# Fitting an antibody to a Francisella recombinase

The site on this recombinase family protein from Francisella noatunensis poses a mixed chemical problem. It offers arginines with charged tips and long hydrocarbon stems, a leucine-rich helix, and a strand with backbone groups open to hydrogen bonding. The binder, an antibody Fv, has to meet them all at once.

Target sequence: MSQRIGYIRVSSKNQNLDRQLEVMQKYNVEKLFQEKISARDTNREQLKELLKYTREKDVVYVESYSRLARSTADLLSLLDQFNKKGFGLCIR

Starting antibody: VH: QVQLVQSGAEVKKPGSSVKVSCKASGYSISDYELHWVRQAPGQGLEWIGWIDVDIGSTEYNEKFKGKATITADESTNTAYMELSSLRSEDTAVYYCARTDDFVNFAYWGQGTLVTVSS VL: DIQMTQSPSTLSASVGDRVTITCRSSQSNKFPRVEILKEWYQQKPGKAPKLLIYKASNLYSGVPARFSGSGSGTEFTLTISSLQPDDFATYYCFQEDVTSITFGQGTKVEVK

Backbone model:
Amino acid sequence: MSQRIGYIRVSSKNQNLDRQLEVMQKYNVEKLFQEKISARDTNREQLKELLKYTREKDVVYVESYSRLARSTADLLSLLDQFNKKGFGLCIR
Amino acid sequence: QVQLVQSGAEVKKPGSSVKVSCKASGYSISDYELHWVRQAPGQGLEWIGWIDVDIGSTEYNEKFKGKATITADESTNTAYMELSSLRSEDTAVYYCARTDDFVNFAYWGQGTLVTVSS
Amino acid sequence: DIQMTQSPSTLSASVGDRVTITCRSSQSNKFPRVEILKEWYQQKPGKAPKLLIYKASNLYSGVPARFSGSGSGTEFTLTISSLQPDDFATYYCFQEDVTSITFGQGTKVEVK
Repeated sequence: MSQRIGYIRVSSKNQNLDRQLEVMQKYNVEKLFQEKISARDTNREQLKELLKYTREKDVVYVESYSRLARSTADLLSLLDQFNKKGFGLCIR
Repeated sequence: QVQLVQSGAEVKKPGSSVKVSCKASGYSISDYELHWVRQAPGQGLEWIGWIDVDIGSTEYNEKFKGKATITADESTNTAYMELSSLRSEDTAVYYCARTDDFVNFAYWGQGTLVTVSS
Repeated sequence: DIQMTQSPSTLSASVGDRVTITCRSSQSNKFPRVEILKEWYQQKPGKAPKLLIYKASNLYSGVPARFSGSGSGTEFTLTISSLQPDDFATYYCFQEDVTSITFGQGTKVEVK
């Protein structure tokens, strides 16, 4: 059975975090990976853990493409990995 | 009740700049992304860009890179879009619009007419 | 980049008619398991657009049940099952994919 997996990347503001958690609940997300924005914006440890955890036919939920990757090149590289491993992606 | 109230109509000369404001009420501008969209007279909708105030990120339609600058001031709960080097082709109604869960343009400002003429 | 083409550009109709508007994107889906967002908007003269349909087929809150959306991939549709006087307006499709955010050129629905 496919699993619904959430990825959250937010600042320290609790209000936006609470909203994204509510959206993940509406999607019935079963596993959540959550990162806080760092000053360097280069540390994606939870995204790496998500990629190790996620299995074929699993669906990843994220607020927007910009919370998933910083550049179009990085995003397309990540989506090539999703496609190769059979991961789904939903945004919003 | 969510509202987006934009600044008033502007008449500008070619080569000048304009800054349109979009004041939000009923929510904090850091909670949802805000888009800017334009519509030239008798034409369709054209996406300009968006701002994600929470993470400090902006994205622009390639056509508007170097032309439009989107900013926000959390203390006044207001977003701004500045257009530089105005030309007559920039005459349009400019809208701000907020996302909602699952959707891109749930709440719209009333629009701001910017007229660029000699 | 992606172009969104609506059909027809103008549609003459009477109250009670079934109206169908089609939107087609110029790009095939290279990531079939990645969602492409599809939305429909209504606009009347002098007013801001109003959201009708999100994620291709979901009716937004407060929108009459006579509106529906369907389709996937490169083609999706808006249907009005029985046109009402309030429905004479211009309709825009919208698509967001990995690299682009694009509106269709619009379809004006006018009285016959």

Every structure and outcome here comes from computation, with nothing measured at the bench. Numbering runs sequentially along each chain rather than by an antibody convention. Antibody residues carry VH or VL, and unmarked residues belong to the target. Each candidate is made from, and compared with, the best design so far, called the parent.

## The VH loops and the first VL loop

The first candidate changes VH Y to V at position 32 and VH D to F at position 52. The tyrosine rests against R19, and the aspartate forms a salt bridge with R67. The candidate ranks far lower, and no reliable complex emerges. Lost packing and a lost charge pair are both plausible causes.

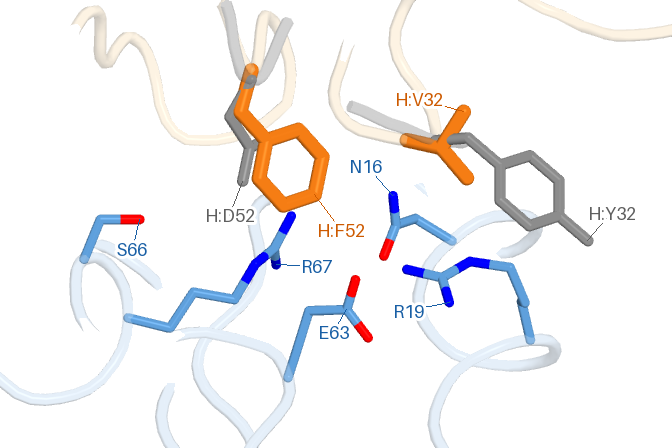
VH Y to V at 32 and D to F at 52 are laid onto the parent's pose near R19 and R67, with old side chains gray, new ones orange and target residues blue. Only one of the repeated predictions is pictured each time, with dashes for its possible hydrogen bonds; the text goes by what most predictions agree on, which may be fewer bonds.

Next come VH V to A at position 53, which has no lasting target contact, and VL P to L at position 32, which grazes N83. Predicted binding is weaker. The new residues engage the target no more than the old, so the contacts leave this unexplained.

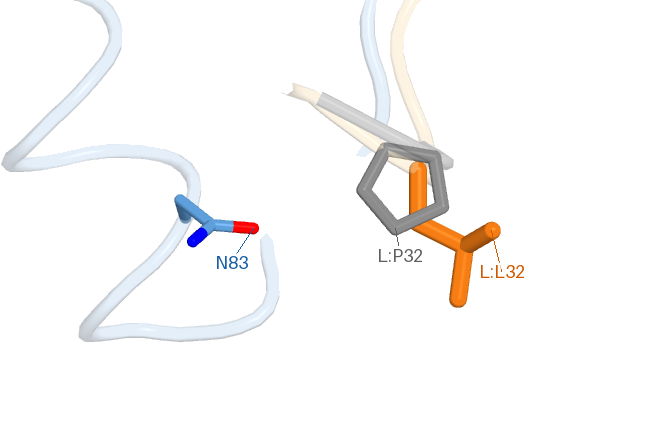
VL P to L at 32 is shown beside N83.

VL P to L at position 32 returns with VL R to L at position 33 and VH S to T at position 30. The arginine lies against G86 and F87 and pairs its backbone with that of L89, while the serine makes a backbone hydrogen bond to N16. The calculation strongly disfavors the set. With no dependable structure, the cause cannot be pinned on any one replacement.

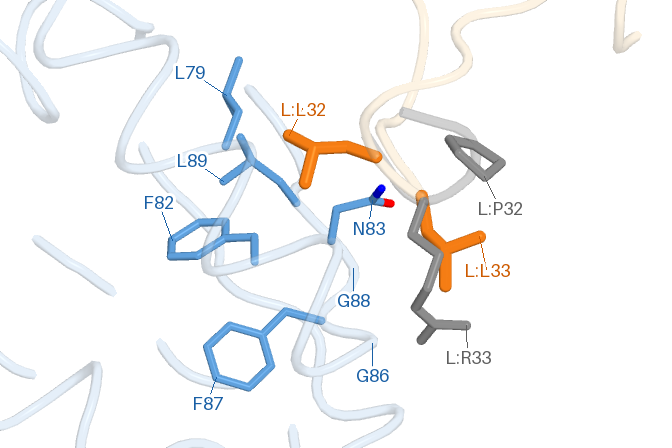
VL R to L at 33 and P to L at 32 appear near N83, G86, F87 and L89.

Another candidate combines VH I to P at position 55, VH V to I at position 103 and VL F to Y at position 31. The isoleucine touches I37 and R67, the valine skims R92, and the phenylalanine covers L76, L79, D80 and N83. It ranks far lower and cannot be placed with confidence. Proline may distort its loop, or the added hydroxyl may suit the leucine-rich helix poorly.

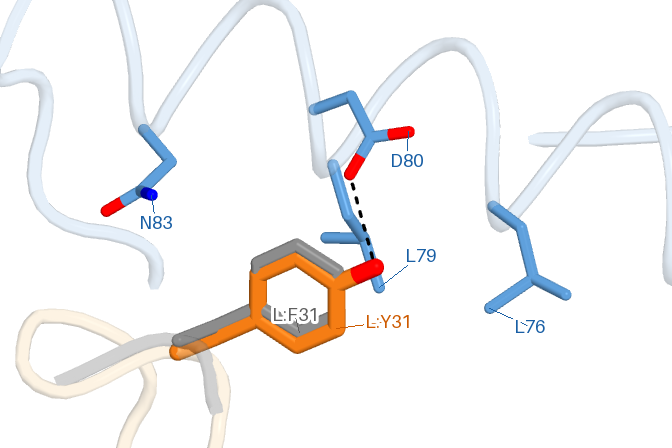
VL F to Y at 31 is drawn with L76, L79, D80 and N83.

VH F to Q at position 102 alters a ring lying against K26, Y27 and R92, while VL R to N at position 33 shortens the side chain beside G86 and F87. The pair is predicted to bind much more weakly, with no trustworthy arrangement of the complex. Both replacements reduce the surface available for packing, a possible cause.

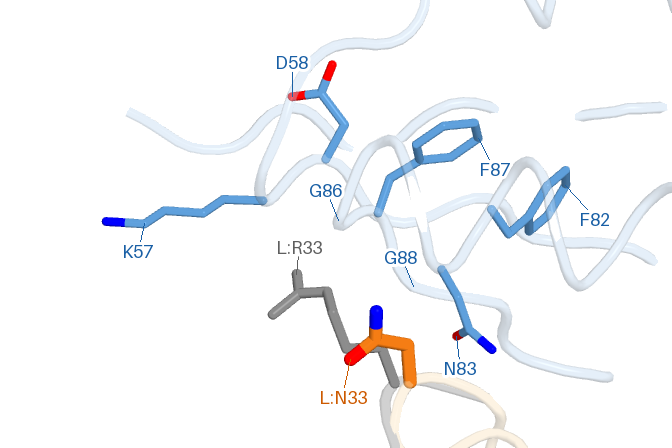
VL R to N at 33 is shown near N83, G86 and F87.

## Around R67 and the third VL loop

The starting design, still the parent, now receives VH Y to F at position 32, VH D to F at position 54 and VL T to L at position 99. The tyrosine meets R19, and the threonine just reaches T72 and L76. The aspartate hydrogen-bonds to S11, touches N16 and pairs with R67.

This candidate ranks higher and becomes the parent. VH F32 keeps the R19 contact, VL L99 settles against L76, and VH F54 spreads across R9, V10, S11, Q15, N16, I37 and R67. Broad packing probably outweighs the lost salt bridge, since arginine can lie against a ring as well as pair with an acid, but no replacement is tested alone.

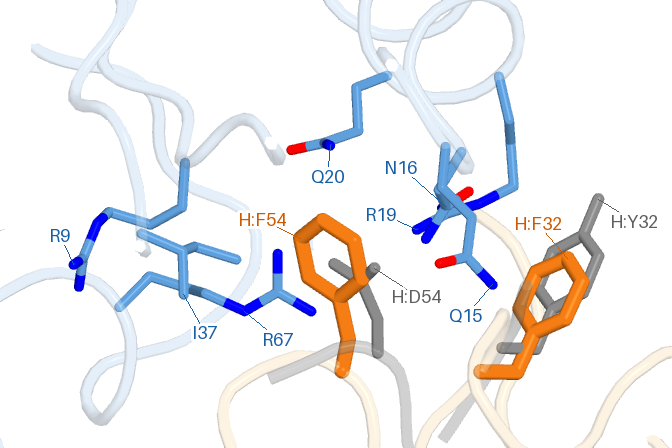
VH D to F at 54 and Y to F at 32 appear among R9, N16, R19, I37 and R67.

Two acids enter next, through VH I to D at position 55 and VH N to D at position 104. The isoleucine contacts R9, I37, S66 and R67 and makes a backbone hydrogen bond to R70; the asparagine hydrogen-bonds to R92. The result is strongly disfavored by the calculation, and its geometry is uncertain. Nearby arginines may not repay the cost of stripping water from a carboxylate.

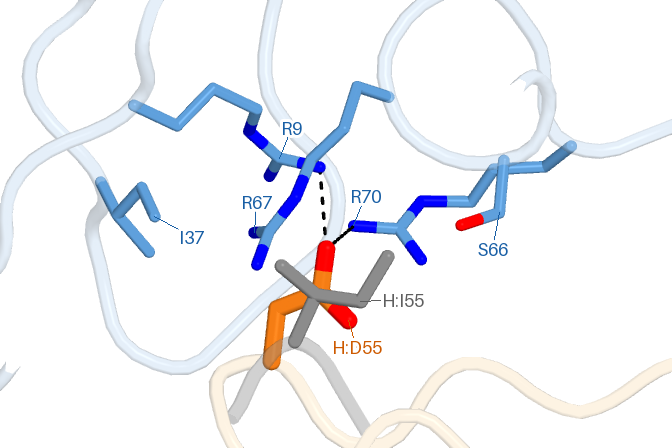
VH I to D at 55 is drawn with R9, I37, S66, R67 and R70.

VH S to T at position 30 is now paired with VL D to Y at position 97. In this parent the serine hydrogen-bonds to Q15, and the aspartate brushes Y65. Predicted binding tightens, and both replacements carry forward. The new residues keep the same contacts, while VL L99 gains T72 and VL V98 loses packing against Y65 and L75. These shifts offer no clear explanation.

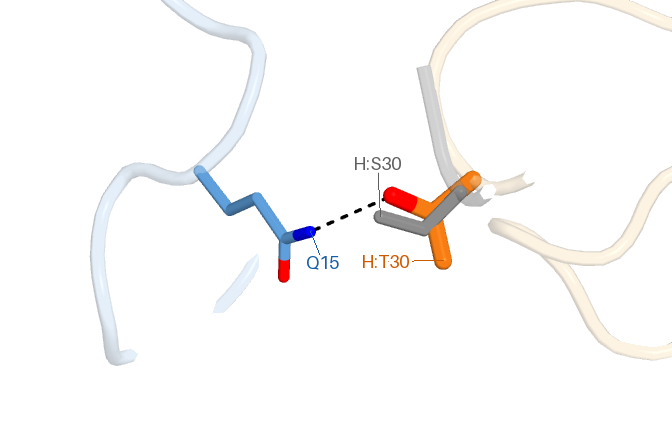
VH S to T at 30 is shown beside Q15.

## The strand at L89 and the patch around N16

The next replacements are VL E to N at position 35 and VL I to L at position 101. The glutamate pairs backbones with L89, touches C90 and hydrogen-bonds to the I91 backbone; the isoleucine has no stable target contact. The calculation favors this candidate, making it the parent. VL N35 preserves the strand contacts, VL L101 stays out of the interface, and VL R33 gains a bond to the N83 backbone. A neutral amide may suit the strand better than a charge, though an indirect effect of the leucine is possible.

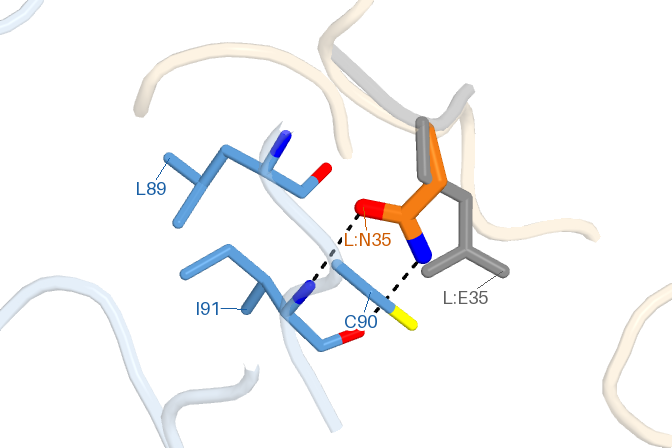
VL E to N at 35 appears alongside L89, C90 and I91.

VH D to T at position 31 comes with VH F to Y at position 54. The aspartate makes backbone hydrogen bonds to N16 and R19, and the ring occupies the patch that includes R9, I37 and R67. The ranking is essentially unchanged, so the parent stays. VH Y54 retains much of the packing and hydrogen-bonds to Q20 and the backbones of R9 and S11. VH T31 keeps the R19 bond but only touches N16. Gains and losses may cancel.

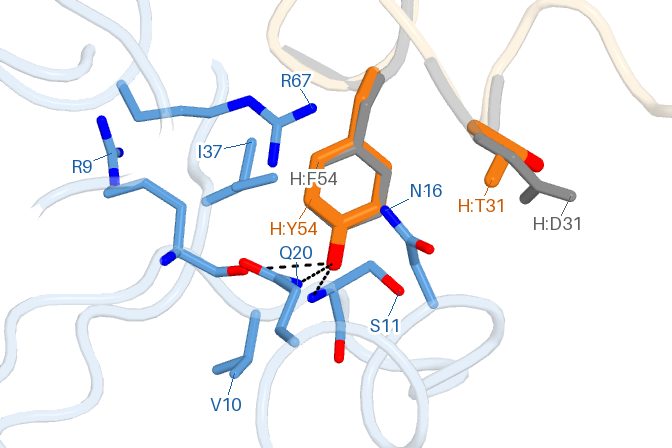
VH F to Y at 54 and D to T at 31 are drawn with R9, S11, N16, Q20 and R67.

The same ring is exchanged in VH F to D at position 54, together with VL R to N at position 33, where the arginine now bonds to N83 as well as meeting G86, F87 and L89. This candidate ranks far lower. VH D54 restores the R67 salt bridge but covers much less of the patch, and VL N33 holds F87 and L89 while losing N83 and G86. The charge pair apparently cannot offset the combined losses.

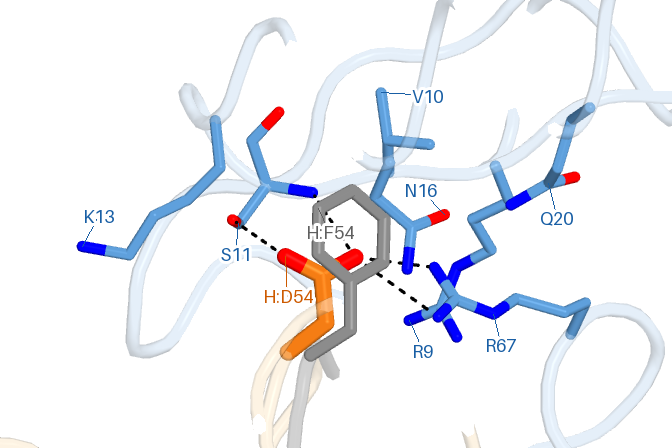
VH F to D at 54 is shown among R9, V10, S11, N16 and R67.

## The R19 helix and the surface around Y65

VH F to G at position 32 takes away the ring on R19, and VL L to A at position 99 trims a side chain now touching Y65, T72 and L75. Much weaker binding is predicted. The glycine makes only glancing contacts, neighboring VH D31 loses its backbone hydrogen bonds, and the alanine reaches only T72. Reduced packing and a looser VH loop are likely contributors.

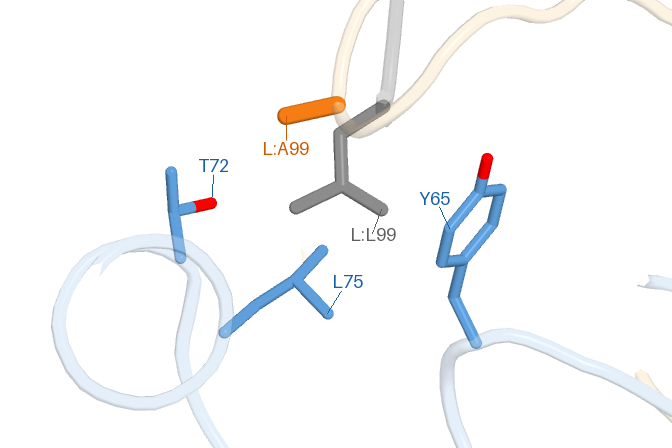
VL L to A at 99 appears with Y65, T72 and L75.

Three VH replacements follow: F to D at position 54, I to Y at position 55 and F to P at position 102. The first two original residues share R9, I37 and R67, and the third lies on V23, K26 and Y27. The calculation strongly disfavors the combination. VH D54 again trades packing for polar contacts, and VH P102 leaves the helix for R92. VH Y55 adds bonds to the R9 and V10 backbones, but these seemingly cannot make up for two lost phenylalanines.

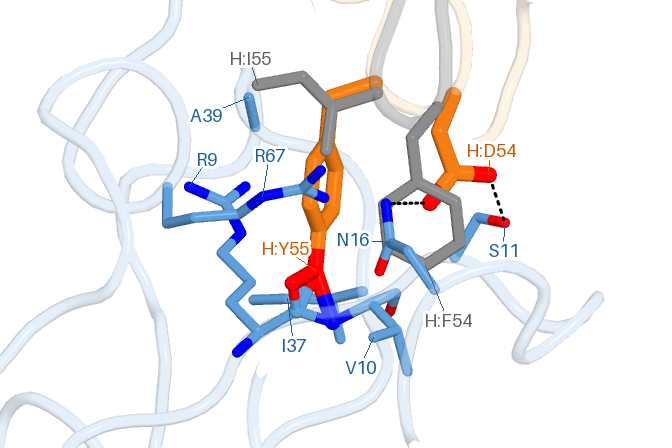
VH I to Y at 55 and F to D at 54 are shown near R9, V10, S11, I37 and R67.

Another set is VH D to L at position 31, VH D to K at position 52 and VL N to Y at position 35. VH D31 bonds through its backbone to N16 and R19, VH D52 engages S66 and R67, and VL N35 lines the strand from L89 to I91. It ranks far below the parent and yields no credible complex. Lysine in place of R67's acidic partner suggests repulsion, though the other replacements may also matter.

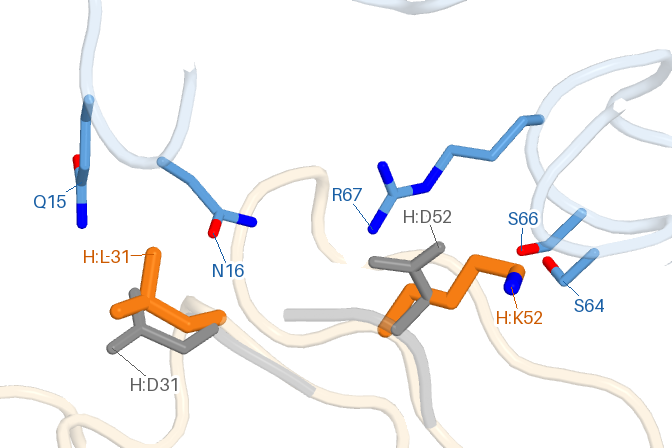
VH D to K at 52 and D to L at 31 are laid onto the parent's pose near N16, S66 and R67.

## The VL loops along the target's C-terminal stretch

VL P to T at position 32 changes the residue grazing N83, and VL N to V at position 35 changes the one along L89, C90 and I91. The candidate ranks lower. The threonine remains marginal, and the valine keeps L89 and C90 but loses the I91 hydrogen bond. Its side chain cannot form such a bond, which may explain the drop.

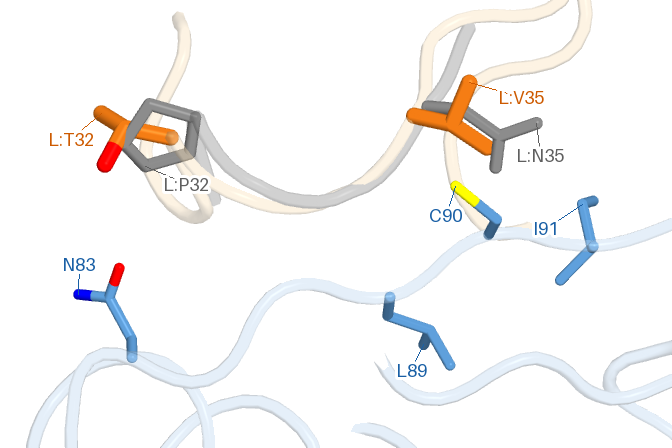
VL N to V at 35 and P to T at 32 are drawn with N83, L89, C90 and I91.

At the same strand contact, VL N to H at position 35 is combined with VL L to I at position 99, where the leucine spans Y65, T72 and L75. Predicted binding is much weaker. The histidine also misses the I91 bond, and the isoleucine touches only T72. Shape probably matters at both sites, since neither a polar ring nor an isomer of leucine reproduces the parent's contacts.

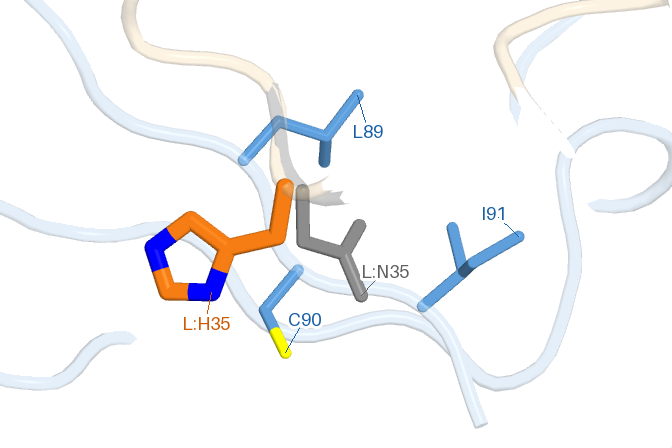
VL N to H at 35 is shown beside L89, C90 and I91.

VH F to E at position 102 replaces the ring on V23, K26 and Y27, while VL R to F at position 33 replaces the arginine bonded to N83. This pair is heavily disfavored by the calculation. VH E102 forms a salt bridge with K26 and keeps Y27 but loses V23. VL F33 packs widely, including on L79, F82 and F87, without the N83 hydrogen bonds. The new contacts seem to be worth less than those they displace.

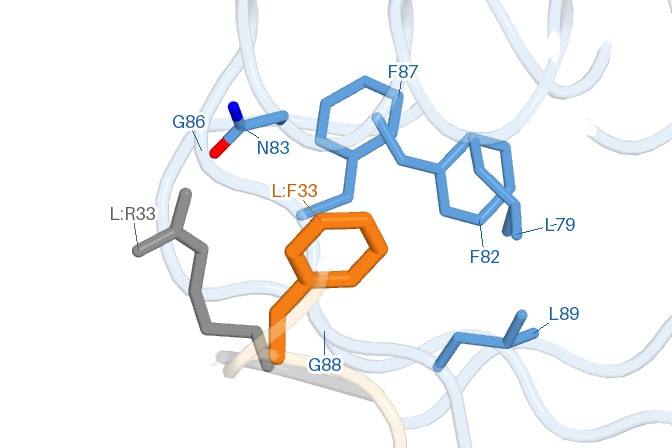
VL R to F at 33 appears among L79, F82, N83, F87 and L89.

VL E to G at position 96 accompanies VL L to V at position 99. The glutamate rests on Y65 and forms a salt bridge with R92, and the leucine touches Y65, T72 and L75. The candidate ranks far lower, with no reliable placement on the target. Deleting a charge pair and shortening a hydrophobic side chain could each contribute.

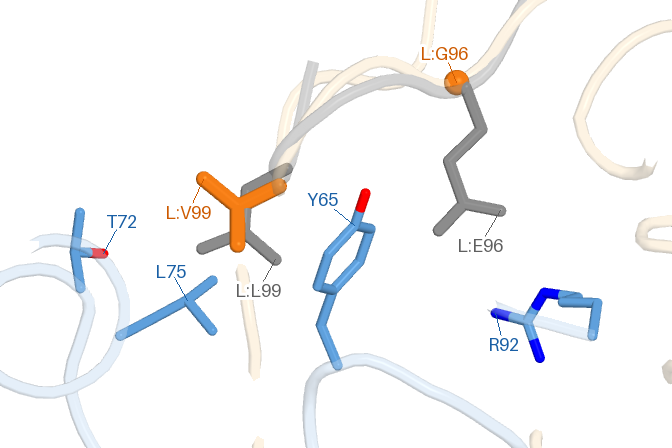
VL L to V at 99 and E to G at 96 are laid onto the parent's pose near Y65, T72, L75 and R92.

## The whole interface

The best design is the parent established by the ninth candidate, and it ranks far higher than the start. Its VH carries S to T at position 30, Y to F at position 32 and D to F at position 54. Its VL carries E to N at position 35, D to Y at position 97, T to L at position 99 and I to L at position 101.

Final antibody: VH: QVQLVQSGAEVKKPGSSVKVSCKASGYSITDFELHWVRQAPGQGLEWIGWIDVFIGSTEYNEKFKGKATITADESTNTAYMELSSLRSEDTAVYYCARTDDFVNFAYWGQGTLVTVSS VL: DIQMTQSPSTLSASVGDRVTITCRSSQSNKFPRVNILKEWYQQKPGKAPKLLIYKASNLYSGVPARFSGSGSGTEFTLTISSLQPDDFATYYCFQEYVLSLTFGQGTKVEVK

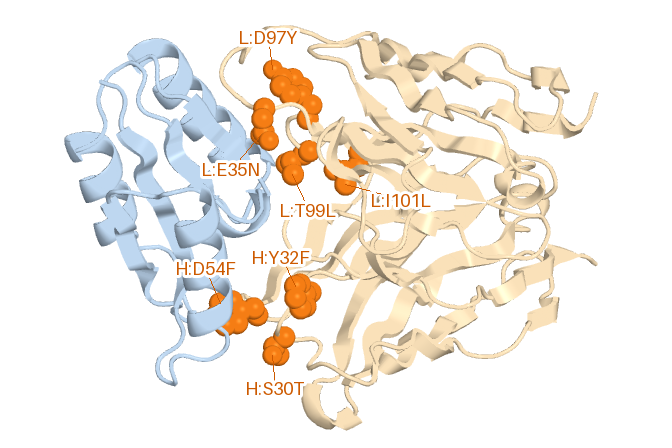
The final complex shows the target in pale blue and the antibody in pale orange, with side chains that differ from the start as orange spheres.

Because every candidate combines replacements, the preferences at single positions are inferences. The predictions favor an aromatic ring at VH 54, phenylalanine or apparently tyrosine, on the patch formed by R9, N16, I37 and R67, with VH I55 beside it. They also favor rings at VH 32 against R19 and at VH 102 against V23, K26 and Y27. On the leucine-rich helix, they favor keeping VL F31 and using leucine at VL 99.

Around this packing, the favored designs keep specific charge pairs: VH D52 with R67, VH D101 with R19, and both VH E33 and VL E96 with R92. They hold the target strand through backbone pairing with L89, supported by arginine at VL 33 bonding to N83 and a small amide at VL 35 bonding to I91.

The predictions argue against shrinking the aromatic residues, putting proline at VH 55 or VH 102, removing the paired acids at VH 52 or VL 96, or using a shorter or beta-branched residue at VL 99. They also argue against swapping a well-packed hydrophobic side chain for an acid merely because an arginine or lysine lies nearby.